Side-chain swaps in an antibody Fv against a Rieske domain-containing protein

The target is a bacterial Rieske domain-containing protein: MTEEFIQVADITDIEINQSQSVSIEEVDILICNTDSGFFAVEDKCSHADIPLCGGQIVGNYITCPVHGAVFDLTDGSVQSPPAFEDLITFEIKIEGTSISVKKPF

The starting Fv, with VH and VL each numbered sequentially: VH: EVQLVQSGAEVKKPGSSVKVSCKASGGTLSGYSISWVRQAPGQGLEWMGVIYPDFGYINYAQKFQGRVTITADESTSTAYMELSSLRSEDTAVYYCARDNYLGRPSPYWGQGTLVTVSS VL: NFMLTQPHSVSESPGKTVTISCTRSSGDGPIINVQWYQQRPGSAPTTVIYENDKRPSGVPDRFSGSIDSSSNSASLTISGLKTEDEADYYCQSLDISTHRYVFGGGTKLTVL

The two are predicted to dock like this:
Amino acid sequence: MTEEFIQVADITDIEINQSQSVSIEEVDILICNTDSGFFAVEDKCSHADIPLCGGQIVGNYITCPVHGAVFDLTDGSVQSPPAFEDLITFEIKIEGTSISVKKPF
Amino acid sequence: EVQLVQSGAEVKKPGSSVKVSCKASGGTLSGYSISWVRQAPGQGLEWMGVIYPDFGYINYAQKFQGRVTITADESTSTAYMELSSLRSEDTAVYYCARDNYLGRPSPYWGQGTLVTVSS
Amino acid sequence: NFMLTQPHSVSESPGKTVTISCTRSSGDGPIINVQWYQQRPGSAPTTVIYENDKRPSGVPDRFSGSIDSSSNSASLTISGLKTEDEADYYCQSLDISTHRYVFGGGTKLTVL
Repeated sequence: MTEEFIQVADITDIEINQSQSVSIEEVDILICNTDSGFFAVEDKCSHADIPLCGGQIVGNYITCPVHGAVFDLTDGSVQSPPAFEDLITFEIKIEGTSISVKKPF
Repeated sequence: EVQLVQSGAEVKKPGSSVKVSCKASGGTLSGYSISWVRQAPGQGLEWMGVIYPDFGYINYAQKFQGRVTITADESTSTAYMELSSLRSEDTAVYYCARDNYLGRPSPYWGQGTLVTVSS
Repeated sequence: NFMLTQPHSVSESPGKTVTISCTRSSGDGPIINVQWYQQRPGSAPTTVIYENDKRPSGVPDRFSGSIDSSSNSASLTISGLKTEDEADYYCQSLDISTHRYVFGGGTKLTVL
């Protein structure tokens, strides 16, 4: 047994262009529903130690709610200042309506 | 109260360069970005570029790449924009704008600097 | 880069509501990270909206910003119009592909 997924959310609880913060072993993970599907990133803006939860989602991009740094949710890549480092991304699995995240180390 | 004070108006000949200063009087550049925007007479606003002094990050509009240089001196709290190879269509008011990226955003604009390019 | 299209001019009576649109040209990305600037004649611009819908300190709450993803547009809405609102208004948005900003052409608001 080398890989474990933990069920953290239900697709019916997260509307398109919305997100939900979940925690696995003190790691906060943002589950985002986009036009291209669901993505999971660390719920922390790399610009500052603040949550991304509540940031506006447009297409596959999320904007940090405090200072407007933009990130690509598909790969976590930073798209604008004042952030200069990518987000950590997480592998997700959807079975029926259940959303599971691969357990981080 | 912090003010962005720009250098005075300039008259330049084609082919020369101009360097406009933008001083954060009573303030700092640390934790802030400085953007440069110009406006030709009777025209709209045109973005020229931005500097984040704390990170050494600079980005220029494509139109000005190769002619514009944006710098900052944190010890004097002053940003600079230098535009080279001046043409008559570079006649404009040049503005700096400062925005806070560490605390609550607080965008300020300088008073503008008229640069006239004439033969 | 892309283009941001604004109406050339809009007008409305004091006390009424006006909406100024800002539409990103089709093809290559969402309208995102939008600012709105007010410029009165002979003055430097001031920021009235940043990051799509946020107001700087000192900007009245009758100014509001919004994004409509379906039309790839942003809007500035000014309710309870006052004569001092008469100005030019510019939108600005991020070009994600180049990490550069683009201004709209500007809209002259007349308050009659």

All structures and changes in binding described here come from computation, not from measurement.

1. VH Phe55 rests on target Phe84, VH Tyr57 on target Pro81 and Phe84, and VL Ile96 on target Tyr61 and Gln79. What happens with VH Phe55→Tyr + VH Tyr57→Arg + VL Ile96→Leu? Predicted affinity is lower, and the starting design stays. The variant has no reliable modelled pose, so its contacts cannot be read. Trading an aromatic ring for a charge beside nonpolar target residues is a plausible cost, but the swaps cannot be judged separately.

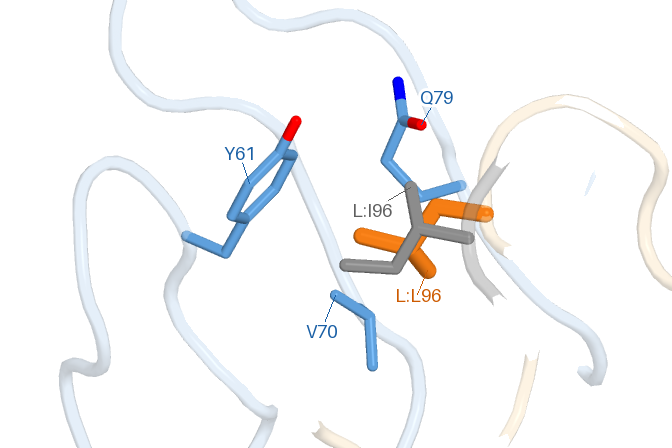
VL Ile96→Leu is shown with target Tyr61, Val70 and Gln79, with the old side chain in gray, the new one in orange and the target residues in blue. Throughout, dashed lines are the polar contacts of just the one model drawn; the text counts only contacts that most of the models share.

2. VL Asn52 lies against target Gln56 and hydrogen-bonds to it, VL Asp53 has no lasting contact, and VL His99 leans on target Gln79. How does VL Asn52→Tyr + VL Asp53→Asn + VL His99→Lys fare? The modelled interface improves greatly, and this becomes the best design so far. VL Tyr52 spreads over target Gln56, Val58 and Thr63, with a hydrogen bond to the threonine. VL Asn53 only grazes target Gln56, and VL Lys99 brushes target Val78 and Gln79. Elsewhere, VH Tyr101 gains packing against target His67, and VL Ile32 against target Val70. The benefit could come from wider packing or from the more positive charge on VL, and no single swap can claim it.

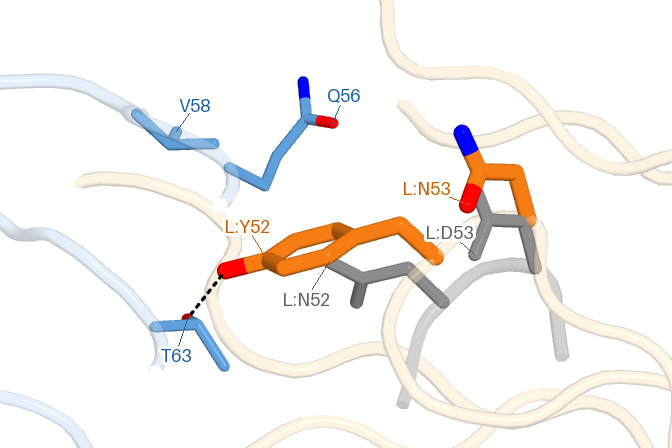
VL Asn52→Tyr + VL Asp53→Asn is shown with target Gln56, Val58 and Thr63.

3. What comes of VH Tyr52→Phe + VH Phe55→Asp + VL Leu94→Ile, where the tyrosine covers target Pro81 and Pro82, the phenylalanine meets target Phe84, and the leucine touches target Val70? The combination is predicted to impair binding and is dropped. Both new VH side chains keep the same partners, but VL Ile94 moves to target Ser80, and VH Pro105 loses touch with target His67. A carboxylate against a phenyl ring may be unfavorable, though the lost packing or missing hydroxyl could also matter.

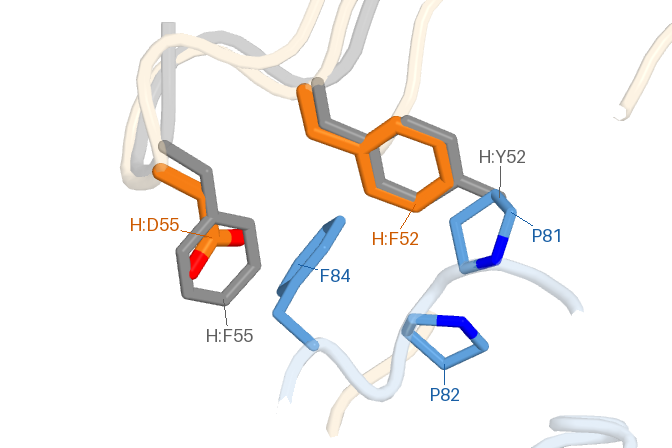
VH Tyr52→Phe + VH Phe55→Asp appears beside target Pro81, Pro82 and Phe84.

4. VH Tyr57 sits against target Pro81 and Phe84, and VH Pro105 against target His67. Does VH Tyr57→Trp + VH Pro105→Val make a difference? Predicted affinity is about the same, and neither swap is kept. The tryptophan reaches the same partners as the tyrosine, while the valine finds no stable contact. VH Tyr101 trades a backbone hydrogen bond to target His47 for packing there, and target His67 loses its packing with VH Tyr101 and its backbone hydrogen bond with VH Gly103. Another aromatic ring seems acceptable at VH 57, unless the two swaps offset each other.

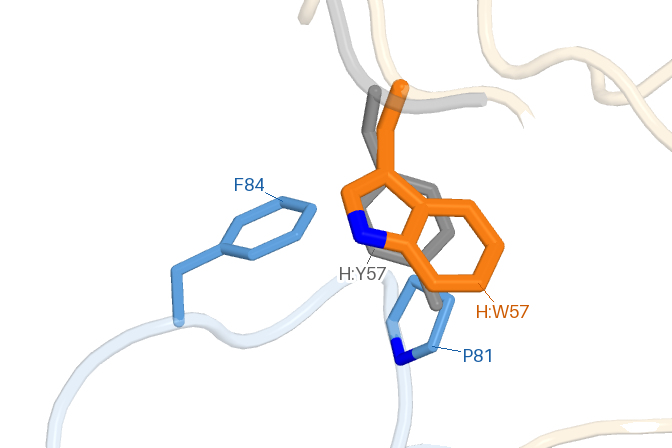
VH Tyr57→Trp is drawn with target Pro81 and Phe84.

5. With VH Tyr52 on target Pro81 and Pro82, and VL Leu94 on target Val70, what does VH Tyr52→Phe + VL Leu94→Asp do? The pair is predicted to destabilize the complex and is set aside. VH Phe52 still covers both prolines, but VL Asp94 makes only glancing contact with target Val70 and Ser80. Replacing a nonpolar contact with a charge is one likely cost. However, both variants carrying VH Phe52 fall behind, so the tyrosine hydroxyl may also count.

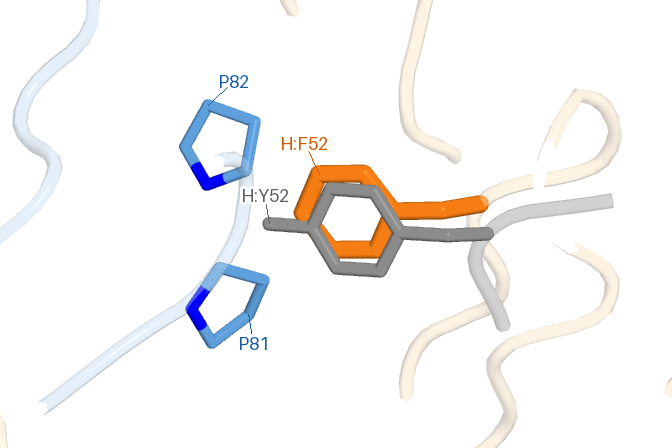
VH Tyr52→Phe is shown with target Pro81 and Pro82.

6. VH Arg104 only skims target His67, and VL Lys99 is just within reach of target Val78 and Gln79. What follows from VH Arg104→Trp + VL Lys99→Asp? The modelled interface deteriorates, so both original residues stay. VH Trp104 finds target Val66 and VL Asp99 finds target Pro81, while VL Ile32 and VL Asn33 pick up target Thr63 and Gly68, respectively. Against that, VL Ile32 and VL Tyr52 leave target Val58, and VL Glu51 loses its hydrogen bond to the backbone of target Gly68. The new contacts apparently fail to repay these losses, or perhaps the loss of positive charge.

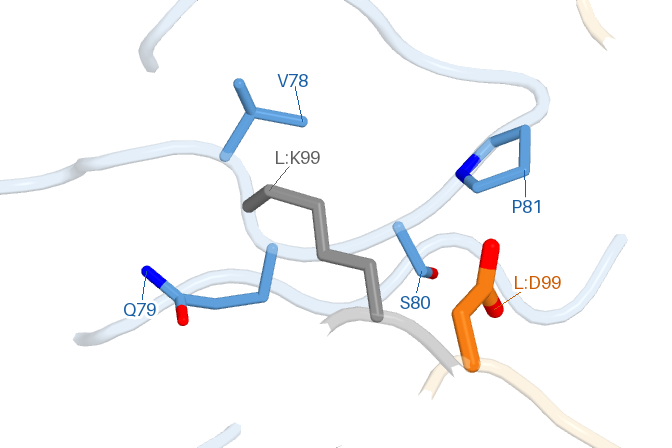
VL Lys99→Asp appears with target Val78, Gln79, Ser80 and Pro81.

7. How does the single swap VH Tyr57→Met affect a site where the ring touches target Pro81 and Phe84? Predicted affinity falls, and the tyrosine is retained. Methionine reaches only target Phe84, and the backbone hydrogen bonds from VH Tyr101 and VH Gly103 to target His67 disappear. A thin, flexible chain probably cannot replace the broad face that a ring offers to this patch.

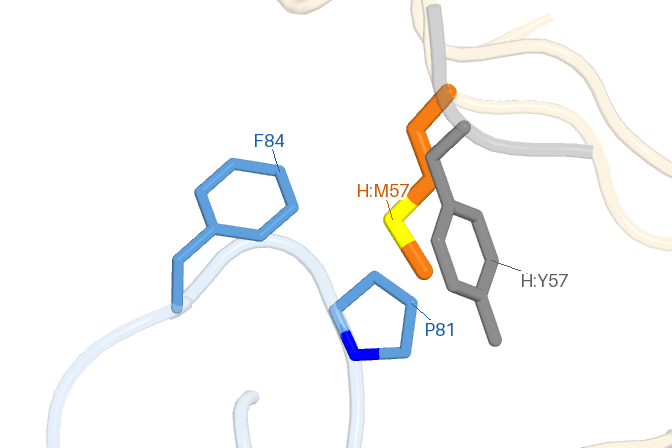
VH Tyr57→Met is drawn beside target Pro81 and Phe84.

8. VH Pro105, in CDR-H3, rests against target His67. What is the effect of VH Pro105→Asp? The swap is predicted to stabilize the complex and joins the best design so far. The aspartate has no persistent target contact. VH Tyr101 also loses its backbone hydrogen bond to target His47 and its packing with target His67, and VH Gly103 loses its backbone hydrogen bond to target His67. The contacts therefore do not explain the gain. Proline restricts the backbone, so a change in the loop's preferred shape is one possibility.

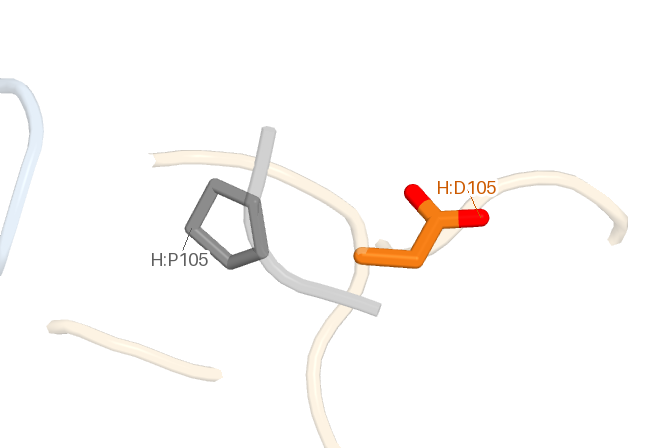
VH Pro105→Asp is shown with the old binder laid onto the new pose and no target residue near enough to draw.

9. VH Phe55 now touches target Pro82 and Phe84, while VL Leu94 still meets target Val70. Where does VH Phe55→Ser + VL Leu94→Tyr lead? Predicted binding is essentially unchanged, and the variant is not carried forward. VH Ser55 keeps only target Phe84. VL Tyr94 lies against target Ser80 and hydrogen-bonds to the backbone of target Gln79, a residue that VL Lys99 stops packing against. The new bond may compensate for the smaller VH side chain, or both swaps may matter little.

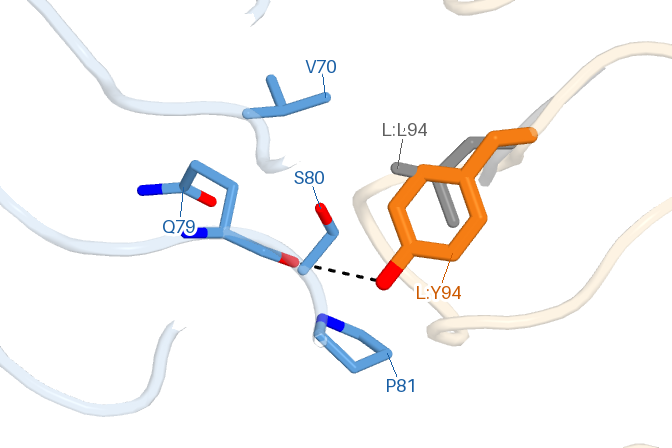
VL Leu94→Tyr appears with target Val70, Gln79, Ser80 and Pro81.

10. VH Tyr52 covers target Pro81 and Pro82, and VL Ile32 sits among target Val58, Tyr61 and Val70. VL Tyr52 spans target Gln56, Val58 and Thr63, hydrogen-bonding to the last. What about VH Tyr52→Leu + VL Ile32→Ser + VL Tyr52→Val? Predicted affinity is far lower, and the swaps are discarded. No dependable bound arrangement emerges. All three side chains shrink, which probably removes too much packing at once, although the share of each is unknown.

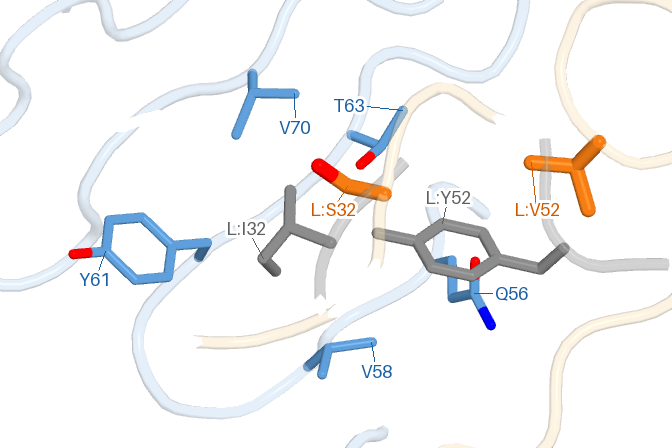
VL Tyr52→Val + VL Ile32→Ser is shown with target Gln56, Val58, Tyr61, Thr63 and Val70.

11. How does the complex respond to VH Tyr52→Arg + VL Ile96→Leu, given that the tyrosine lies on target Pro81 and Pro82 and the isoleucine on target Tyr61 and Gln79? The modelled interface deteriorates sharply, and the best design so far stands. The Fv cannot be placed on the target with any confidence. Aromatic faces pair well with proline rings, so arginine is a natural suspect. Yet VL Leu96 also appears in the first variant, which likewise lacks a reliable pose, and its different branching may contribute.

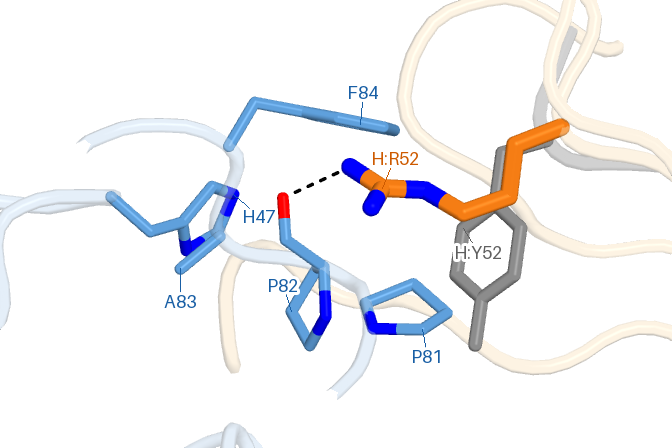
VH Tyr52→Arg is drawn with target His47, Pro81, Pro82, Ala83 and Phe84.

12. VH Ser106 has no regular target partner, whereas VL Tyr52 contacts target Gln56 and Val58 and both touches and hydrogen-bonds to target Thr63. What results from VH Ser106→Gly + VL Tyr52→Asn? The pair is predicted to improve binding and is carried forward. VH Gly106 makes no lasting contact either. VL Asn52, the starting residue, again touches and hydrogen-bonds to target Gln56, which also gains a hydrogen bond with VL Asn53 and a backbone hydrogen bond with VL Glu51. VL Ile32 leaves target Val70, and VL Glu51 gives up its bond to the backbone of target Gly68. The polar network, a more flexible CDR-H3, or both may be responsible. Evidently the second variant's advantage can be held without a tyrosine at VL 52.

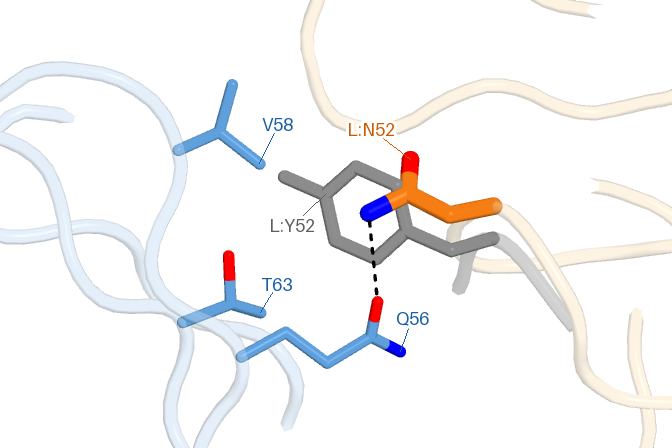
VL Tyr52→Asn appears beside target Gln56, Val58 and Thr63.

13. VL Glu51 has a backbone hydrogen bond to target Gln56 and leans on target Thr63. What does VL Glu51→Asn bring? Predicted affinity is lower, so the glutamate remains. The asparagine bonds to the backbone of target Cys64 instead. VL Asn33 gains a bond to the backbone of target Gly68 and contact with target Val70, and VL Lys54 settles against target Pro65, but VH Phe55 loses target Pro82. The links to target Gln56, Thr63 and Pro82 may be worth more than those that replace them.

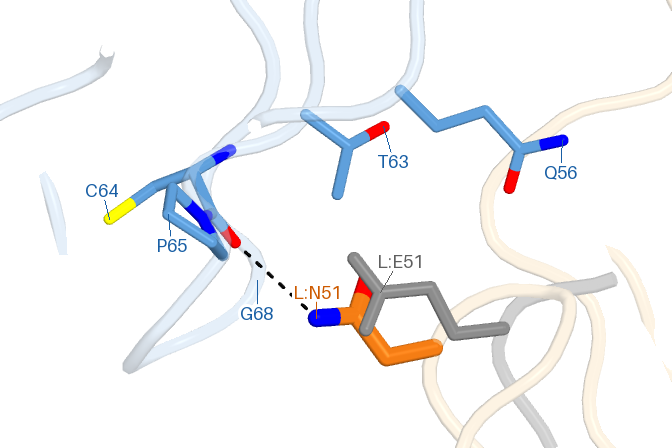
VL Glu51→Asn is shown with target Gln56, Thr63, Cys64, Pro65 and Gly68.

14. VL Asn33 lightly brushes target Gly68 and Val70. What happens when VL Asn33→Gly removes its side chain? The modelled interface holds about level, and the swap is not adopted. Glycine has no consistent target contact, while VH Arg104 gains packing against target Val66. The asparagine side chain seems to contribute little in this setting.

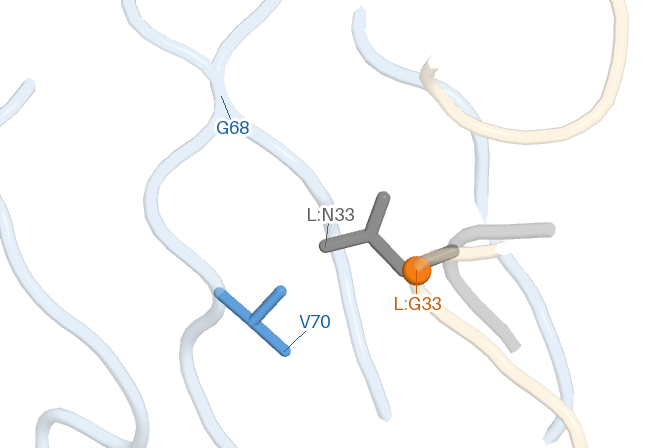
VL Asn33→Gly is drawn with target Gly68 and Val70.

15. VH Tyr57 still bridges target Pro81 and Phe84. How does a branched nonpolar residue perform there, in VH Tyr57→Leu? The swap is predicted to destabilize the complex severely and is rejected. Leucine touches both of the same residues, and VL Ile67 even gains contact with target Val58, so the contacts alone do not account for the drop. Presumably a flat ring fits those partners in a way that a branched chain cannot.

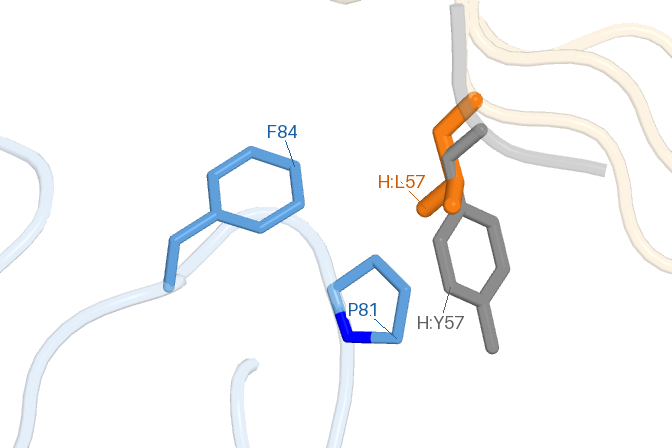
VH Tyr57→Leu appears with target Pro81 and Phe84.

16. What if the branch sits nearer the backbone, with VH Tyr57→Ile replacing the same ring on target Pro81 and Phe84? Predicted affinity is far below that of the best design so far, and tyrosine stays. Isoleucine scarcely reaches target Pro81 and misses target Phe84. Together with methionine and leucine, it suggests that being hydrophobic is not enough here, and that aromatic shape and reach matter.

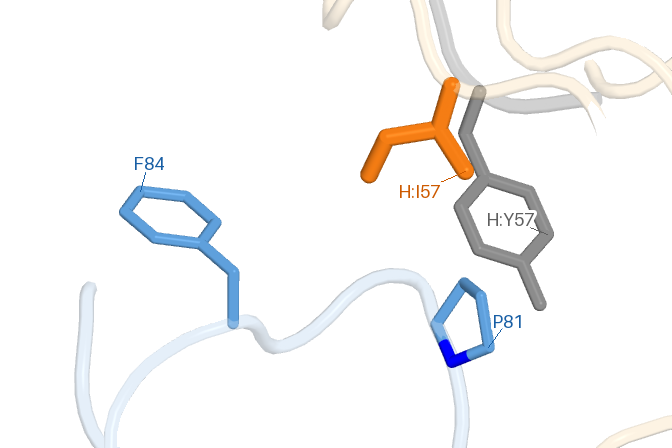
VH Tyr57→Ile is shown beside target Pro81 and Phe84.

17. VL Lys54 donates a hydrogen bond to the backbone of target Pro65. How does VL Lys54→Thr turn out? It is predicted to impair binding, and lysine is kept. Threonine makes no sustained contact, although VH Arg104 gains packing against target Val66. The shorter side chain probably cannot reach the carbonyl, and it also lacks lysine's positive charge.

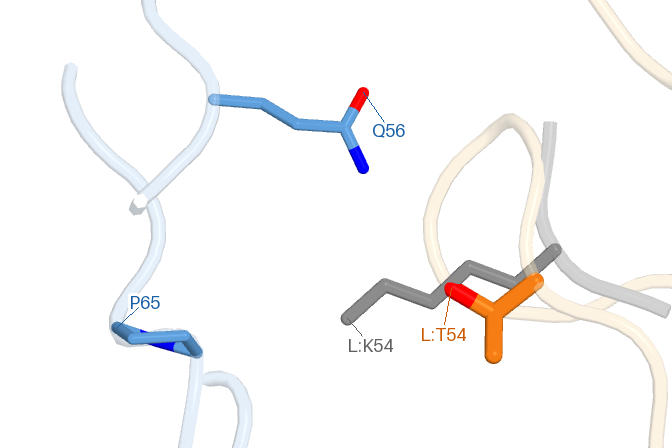
VL Lys54→Thr is drawn with target Gln56 and Pro65.

The best design overall is variant 12, which differs from the start by VH Pro105→Asp + VH Ser106→Gly + VL Asp53→Asn + VL His99→Lys. Its predicted affinity is far higher than the starting design's, and its interface is modelled with moderate confidence.

Its sequence is: VH: EVQLVQSGAEVKKPGSSVKVSCKASGGTLSGYSISWVRQAPGQGLEWMGVIYPDFGYINYAQKFQGRVTITADESTSTAYMELSSLRSEDTAVYYCARDNYLGRDGPYWGQGTLVTVSS VL: NFMLTQPHSVSESPGKTVTISCTRSSGDGPIINVQWYQQRPGSAPTTVIYENNKRPSGVPDRFSGSIDSSSNSASLTISGLKTEDEADYYCQSLDISTKRYVFGGGTKLTVL

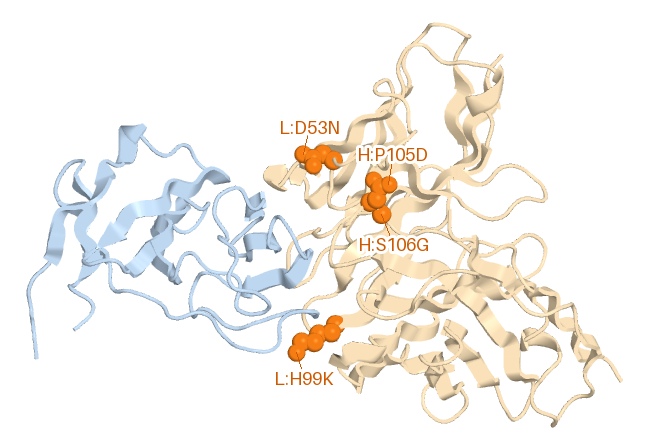
The whole final complex is shown with the target in pale blue, the binder in pale orange and the side chains that differ from the start as orange spheres.

Against this target, the predictions favor an aromatic CDR-H2, with VH Tyr52, Phe55 and Tyr57 covering target Pro81, Pro82 and Phe84. The evidence is clearest at VH 57, where tyrosine is preferred to methionine, leucine and isoleucine, and tryptophan appears tolerated. Tyrosine at VH 52 and isoleucines at VL 32 and VL 96, both beside target Tyr61, also look worth keeping, though they are tested only in combined swaps. VH 55 may be more forgiving.

In CDR-L2, the predictions favor polar residues: VL Glu51, Asn52 and Asn53 around target Gln56, and the long VL Lys54 reaching the backbone of target Pro65. In CDR-H3, they favor aspartate over proline at VH 105 and possibly glycine at VH 106, next to VH Arg104, which hydrogen-bonds to the backbone of target Pro65 and Val66 and lies against target His67 and Gly68. They weigh against aliphatic residues at VH 57, charges facing the proline-rich patch, shrinking several packing residues together, and shortening VL Glu51 or VL Lys54.